# Nanobody recognition of a DUF1476 domain-containing protein

The target is a DUF1476 domain-containing protein: MTTFDDRERAHEAKFAHDAELNFKAEARRNRLLGEWAAGLLGKTGDDARAYALTVVTSDFDEPGDEDVFRKLAADLEGKADEETIRAKMVELRATAREQIISEI

The starting nanobody, numbered sequentially along its chain, is: EVQLVESGGGLVQPGRSLTLSCAASGFTGDINVTGWYRQAPGKQRELVAAIEGDVIHYADSVKGRFTISRDNAKNSIYLQMNSLRPEDTALYYCAAILQGRGRAYWGQGTQVTVSS

In silico complex, binder last:
Amino acid sequence: MTTFDDRERAHEAKFAHDAELNFKAEARRNRLLGEWAAGLLGKTGDDARAYALTVVTSDFDEPGDEDVFRKLAADLEGKADEETIRAKMVELRATAREQIISEI
Amino acid sequence: EVQLVESGGGLVQPGRSLTLSCAASGFTGDINVTGWYRQAPGKQRELVAAIEGDVIHYADSVKGRFTISRDNAKNSIYLQMNSLRPEDTALYYCAAILQGRGRAYWGQGTQVTVSS
Repeated sequence: MTTFDDRERAHEAKFAHDAELNFKAEARRNRLLGEWAAGLLGKTGDDARAYALTVVTSDFDEPGDEDVFRKLAADLEGKADEETIRAKMVELRATAREQIISEI
Repeated sequence: EVQLVESGGGLVQPGRSLTLSCAASGFTGDINVTGWYRQAPGKQRELVAAIEGDVIHYADSVKGRFTISRDNAKNSIYLQMNSLRPEDTALYYCAAILQGRGRAYWGQGTQVTVSS
């Protein structure tokens, strides 16, 4: 049984060596972020799913956290501060990586 | 080799319609997530519409006028553009995540010009 930090370190190594797997995990992370953010925006059902899709597709053009962060910061103005958003991005990256690994 | 190729752009008058197509060649599986983007000269590329399964998103500026659809049997993604306005003038790109590939693929773009 590994600690959270040990699991995160193992995931980082695996995803650093597999660009396809890393891309899948980042897309999953962005969907989870979108679902979280949709909840803060009061969206449900189809509206929440459509919002989450916008977060997934925001990373198509240029990979990286800053395009996603800027979108969330703008959309969640008055709902979540930068610290909260960045913390959620870290949390959901780990969750997404575990989900992708479990689906292999 | 997997390629996305857009077609259907052109010069049209305001109020008219165009249908853009995006064909995925060299690929026989499902298209997981796909979208249409546009870029006007001197501006950043923006998302116009996206589709994943039965979930669809449209930018506010095109909602009610544009329709995105997908035909997996033809490996194609479509954008029906009605009631075109001069503000819709841009280079339109399709982008997609294809099953089993784990990356985004982009087309070269097709020009849409709306002018009297």

All structures and binding outcomes here are computed predictions, unsupported by experiment.

Candidate 1. Should isoleucine be adopted in place of the binder's Arg103, the target is predicted to be held more weakly than by the starting design. The arginine, in CDR3, only grazes target Phe23, and the variant has no reliable pose. So faint a contact does not explain the loss, and Arg103 stays.

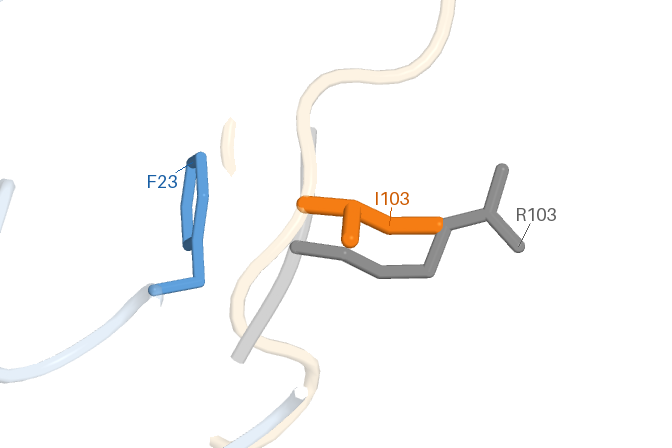
Isoleucine (orange) in place of Arg103 (gray), with target Phe23 (blue). Here and below, any dashes link polar atoms that lie close in one sampled model; some don't hold up in repeat predictions, and the text doesn't count them.

Candidate 2. With lysine in place of Val33, predicted affinity is seemingly far lower than that of the starting design. This CDR1 valine rests against target Phe60, whereas the lysine variant cannot be placed with confidence. A long, charged side chain probably suits this nonpolar contact poorly.

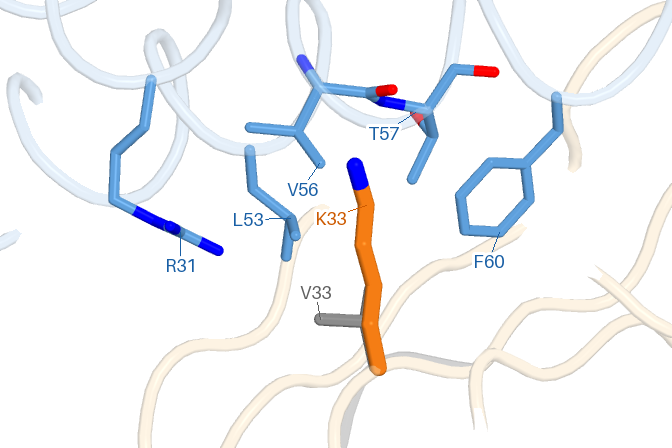
Lysine in place of Val33, laid onto the earlier pose, with target Arg31, Leu53, Val56, Thr57 and Phe60.

Candidate 3. It is through leucine in place of Gly102 that the binder is modified, and its computed affinity holds about steady. The CDR3 glycine brushes target Glu20, Phe23 and Lys24, while leucine settles against Glu20. A hydrocarbon beside a charged residue may gain little, and the edit is not kept.

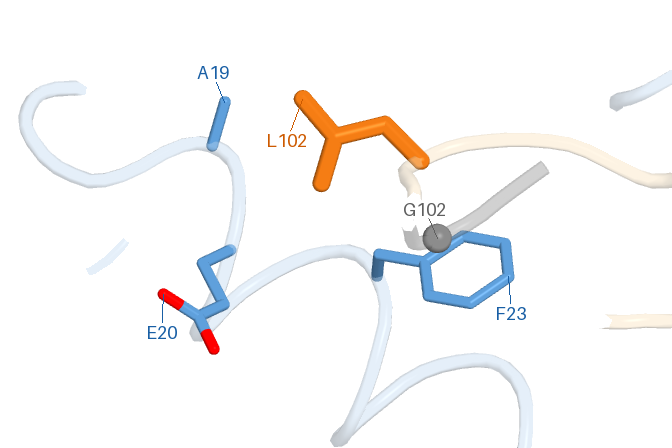
Leucine in place of Gly102, the old binder laid onto the new pose, with target Ala19, Glu20 and Phe23.

Candidate 4. Should phenylalanine be adopted in place of Glu52, the target is expected to be held far more weakly. The CDR2 glutamate forms a salt bridge with target Arg31 and lies against Leu53. The variant yields no dependable pose, plausibly because the ring both removes the charge pairing and adds bulk.

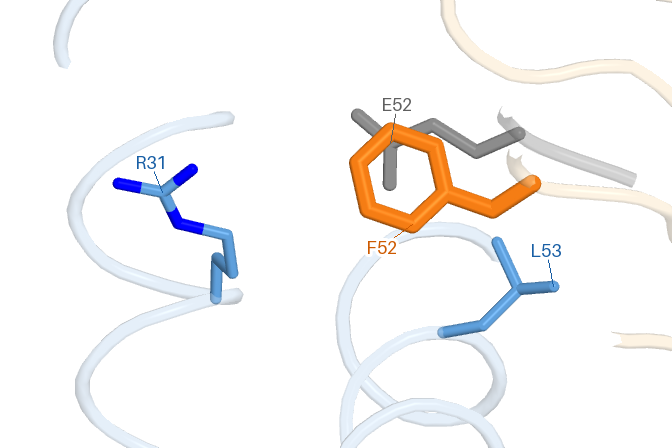
Phenylalanine in place of Glu52, with target Arg31 and Leu53.

Candidate 5. With glutamine in place of Arg103, modelled affinity seems about the same. Both side chains make only glancing contact with target Phe23, and the positive charge appears dispensable when another long, polar residue stands in. The starting design remains the best design so far.

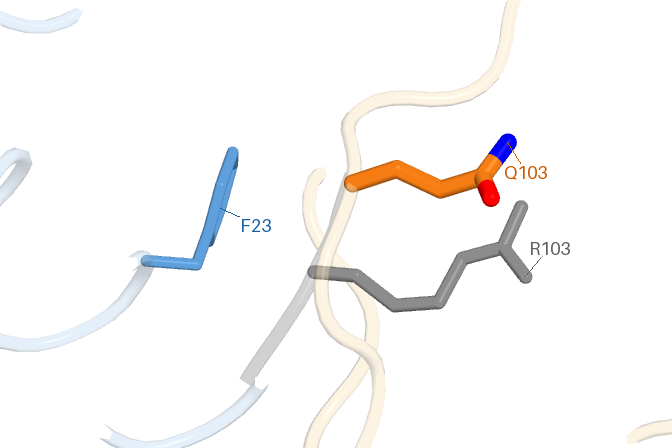
Glutamine in place of Arg103, with target Phe23.

Candidate 6. The binder is modified through lysine in place of His57, and its predicted affinity falls. The CDR2 histidine leans on target Thr54, and no trustworthy pose emerges with lysine. A flexible, charged chain may be a poor substitute for a compact ring against this helix.

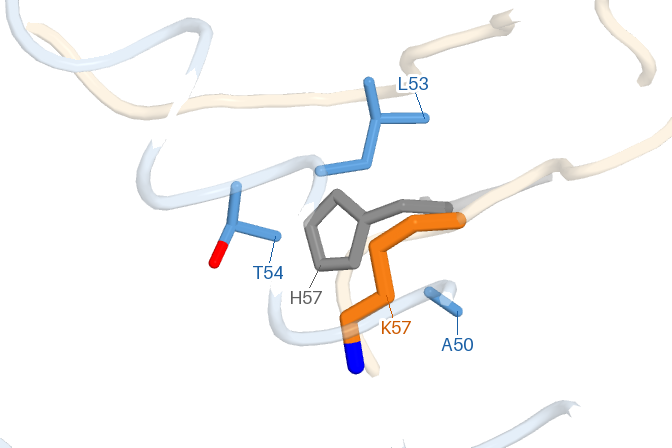
Lysine in place of His57, with target Ala50, Leu53 and Thr54.

Candidate 7. Should alanine be adopted in place of Ile97, the target is predicted to be held more tightly. Alanine keeps this CDR3 position against target Phe23 and Phe60, although the binder's Tyr37 and Ala95 lose their contacts with Phe60. The smaller side chain may let the two target rings sit more comfortably. This candidate becomes the best design so far, and Ala97 is carried forward.

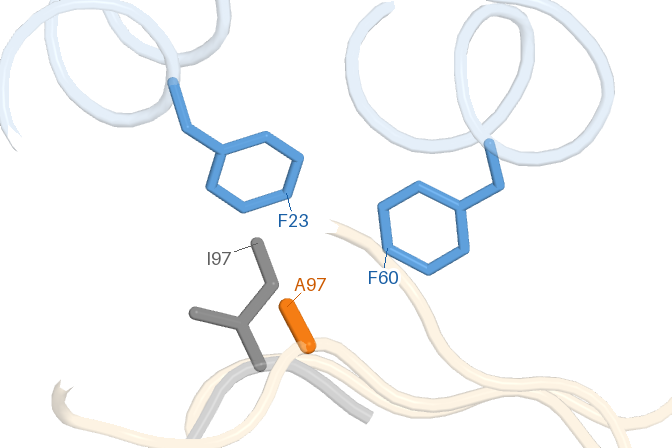
Alanine in place of Ile97, with target Phe23 and Phe60.

Candidate 8. With glutamine in place of His57, computed affinity is seemingly far lower than that of the best design so far. Histidine meets target Thr54, while the glutamine variant has no credible placement. Since neutral glutamine and charged lysine both lose ground, the missing ring is a likelier cause than charge alone.

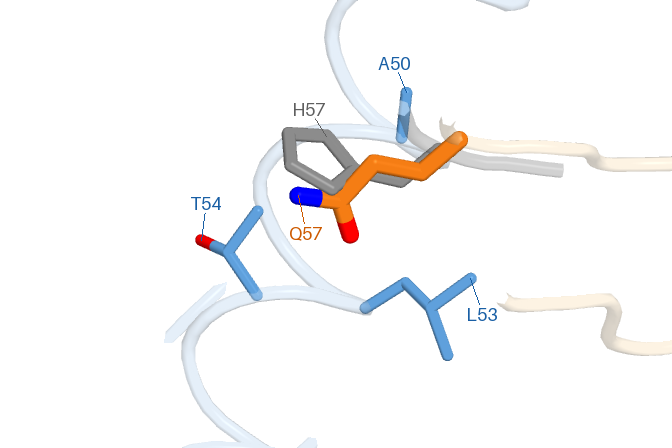
Glutamine in place of His57, with target Ala50, Leu53 and Thr54.

Candidate 9. It is through tyrosine in place of its own Ala50 that the binder is modified, and its predicted affinity falls sharply. This CDR2 alanine sits against target Leu53. The variant's pose is uncertain, and a large, rigid ring probably cannot fit so near the target helix.

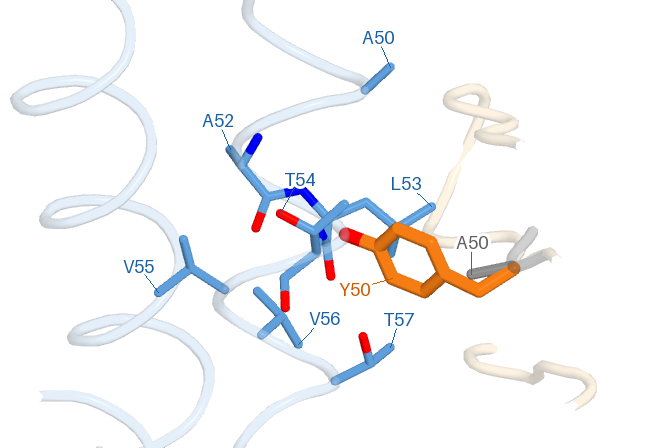
Tyrosine in place of binder Ala50, laid onto the earlier pose, with target residues including Leu53, Thr54 and Thr57.

Candidate 10. Should tyrosine be adopted in place of Gly100, the target is expected to be held much more weakly. The CDR3 glycine skims target Glu20, and tyrosine merely skims Glu20 and Lys24, while binder Tyr37 regains contact with target Phe60. These contacts do not account for so large a loss. The loop may depend on glycine's backbone freedom.

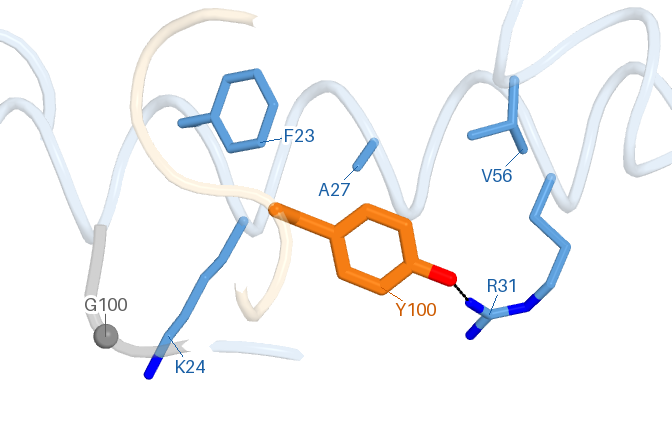
Tyrosine in place of Gly100, the old binder laid onto the new pose, with target Phe23, Lys24, Ala27, Arg31 and Val56.

Candidate 11. With lysine in place of the binder's Ala50, modelled affinity appears far lower. Alanine offers target Leu53 a nonpolar methyl group, and the lysine variant finds no convincing pose. Burying a charge against that leucine is likely to be costly.

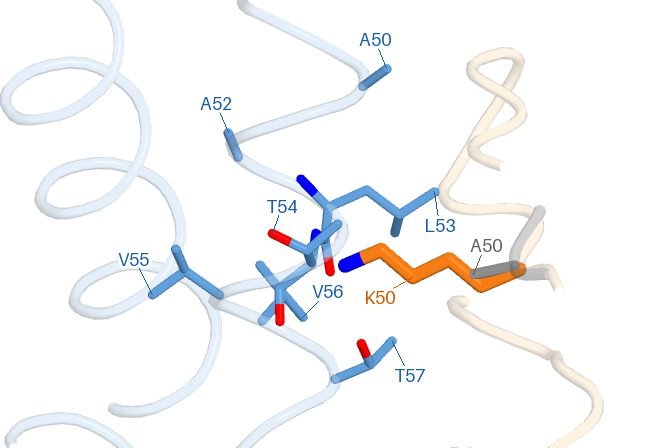
Lysine in place of binder Ala50, laid onto the earlier pose, with target residues including Leu53, Thr54 and Thr57.

Candidate 12. The binder is modified through arginine in place of Gly100, and its computed affinity falls. Glycine's light touch on target Glu20 gives way to no lasting contact. Binder Tyr37 and Ala95 return to target Phe60, but binder Trp106 loses its hydrogen bond to that residue's backbone. As with tyrosine, a side chain here may reshape the loop and shift the interface.

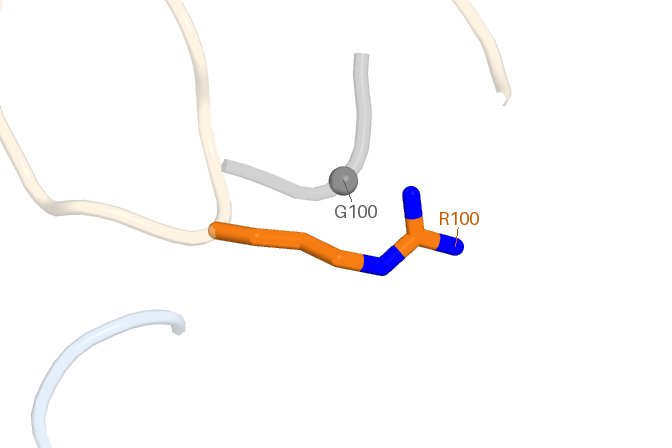
Arginine in place of Gly100, the old binder laid onto the new pose, with no target residue near enough to draw.

Candidate 13. Should alanine be adopted in place of the binder's Val55, the target is predicted to be held more weakly. Either residue at this CDR2 position meets target Arg49, but binder Glu52 loses its packing against target Leu53. Binder Val33 gains contact with target Val56, and the backbone of binder Gly100 forms a hydrogen bond to target Glu20. These gains apparently do not offset the thinner packing around CDR2.

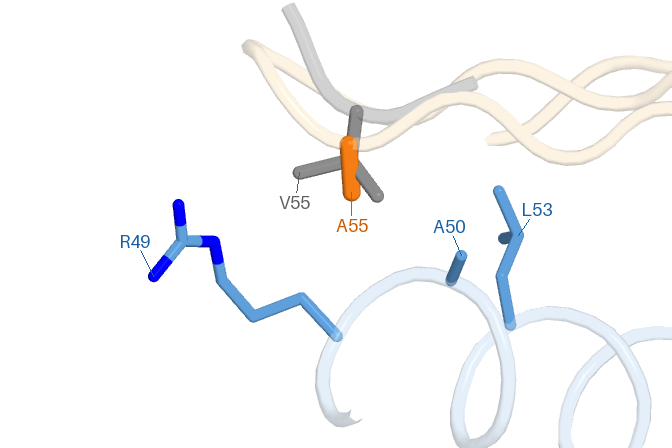
Alanine in place of binder Val55, with target Arg49, Ala50 and Leu53.

Candidate 14. With proline in place of Arg103, predicted affinity is seemingly lower. Arginine grazes target Phe23, whereas proline lies against target Pro63. Binder Tyr37 and Ala95 regain target Phe60, but binder Ala97 parts from Phe23. Proline, like the branched isoleucine, may restrict the loop's backbone in a way that arginine and glutamine do not.

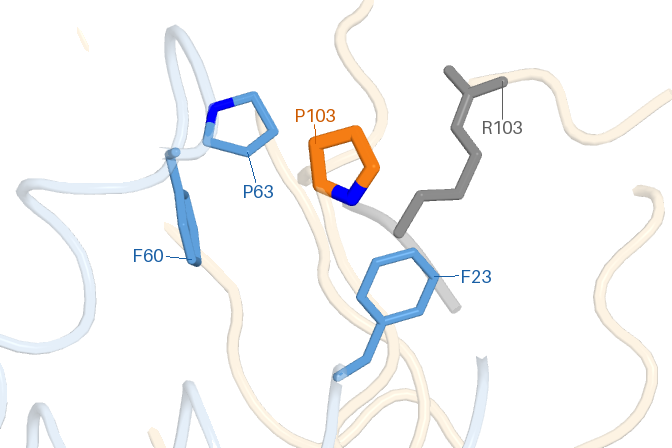
Proline in place of Arg103, with target Phe23, Phe60 and Pro63.

Candidate 15. It is through alanine in place of Gly102 that the binder is modified, and its modelled affinity rises. Glycine's faint contacts with target Ala19, Glu20 and Phe23 give way to definite packing against Ala19. A methyl group seems to match this small nonpolar spot, whereas the longer leucine meets Glu20 without benefit. Ala102 joins Ala97 in the best design so far.

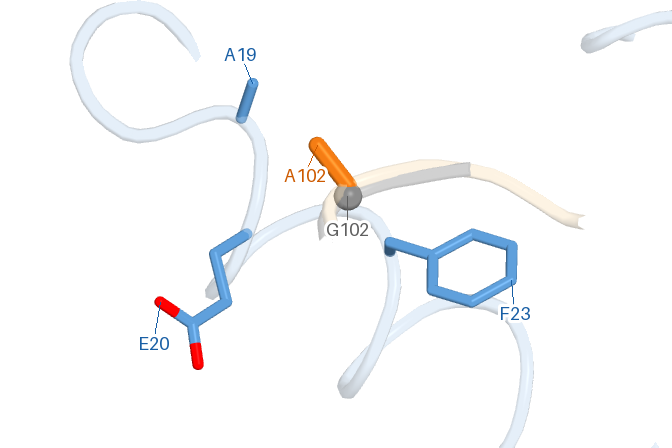
Alanine in place of Gly102, with target Ala19, Glu20 and Phe23.

Candidate 16. Should leucine be adopted in place of the binder's Ala50, the target is expected to be held more tightly. Leucine keeps the contact with target Leu53 and extends it to Thr54 and Thr57. Binder Val33 now reaches Thr57, binder Val55 reaches Leu53, and the hydrogen bond from binder Tyr37 moves from the backbone of Thr57 to its side chain. Leucine probably fills space along the helix without tyrosine's rigid bulk or lysine's charge. The edit is kept.

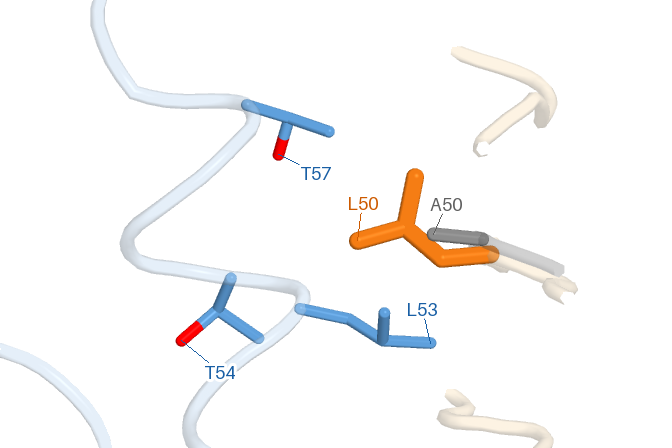
Leucine in place of binder Ala50, with target Leu53, Thr54 and Thr57.

The best design overall is candidate 16, which carries leucine in place of Ala50, alanine in place of Ile97 and alanine in place of Gly102. Its interface is modelled with confidence, and it is predicted to bind far better than the starting design.

Its sequence is: EVQLVESGGGLVQPGRSLTLSCAASGFTGDINVTGWYRQAPGKQRELVALIEGDVIHYADSVKGRFTISRDNAKNSIYLQMNSLRPEDTALYYCAAALQGRARAYWGQGTQVTVSS

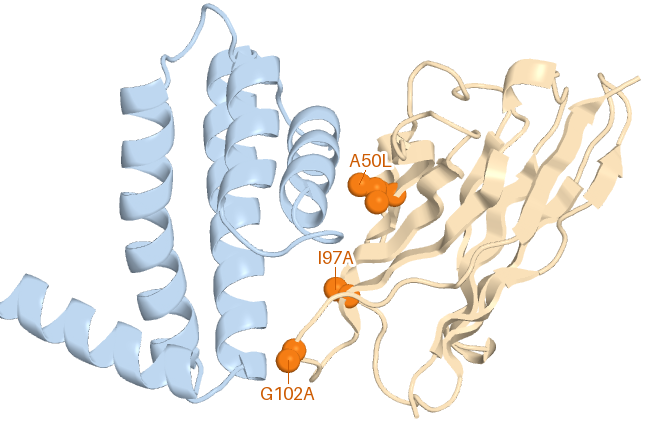
The whole final complex, with the target pale blue, the binder pale orange and the side chains that differ from the start as orange spheres.

The predictions favor a binder that meets the target's Phe23 and Phe60 with compact nonpolar side chains. Binder Ala97 touches both rings and does better than isoleucine, while Val33 and Ala104 adjoin Phe60. Nearby, alanine at binder position 102 suits target Ala19. Framework residues, untested by edits, supply the polar links: Tyr37 hydrogen-bonds to target Thr57, Arg45 forms a salt bridge with target Asp61, and Trp106 bonds to the backbone of Phe60 while lying against it and Asp61.

Along the target helix from Arg49 to Thr57, the predictions favor medium-sized aliphatic side chains, leucine at binder position 50 and valine at 55, together with the histidine ring at 57. Glutamate is preferred to phenylalanine at binder position 52, although the final model shows it packing against target Leu53 without the initial salt bridge.

In the binder, the predictions argue against lysine at 33, 50 or 57, glutamine at 57, large aromatic rings at 50 or 52, and trimming Val55 to alanine. Within CDR3, they favor keeping glycine at 100 and a flexible polar residue at 103, where isoleucine and proline are best avoided.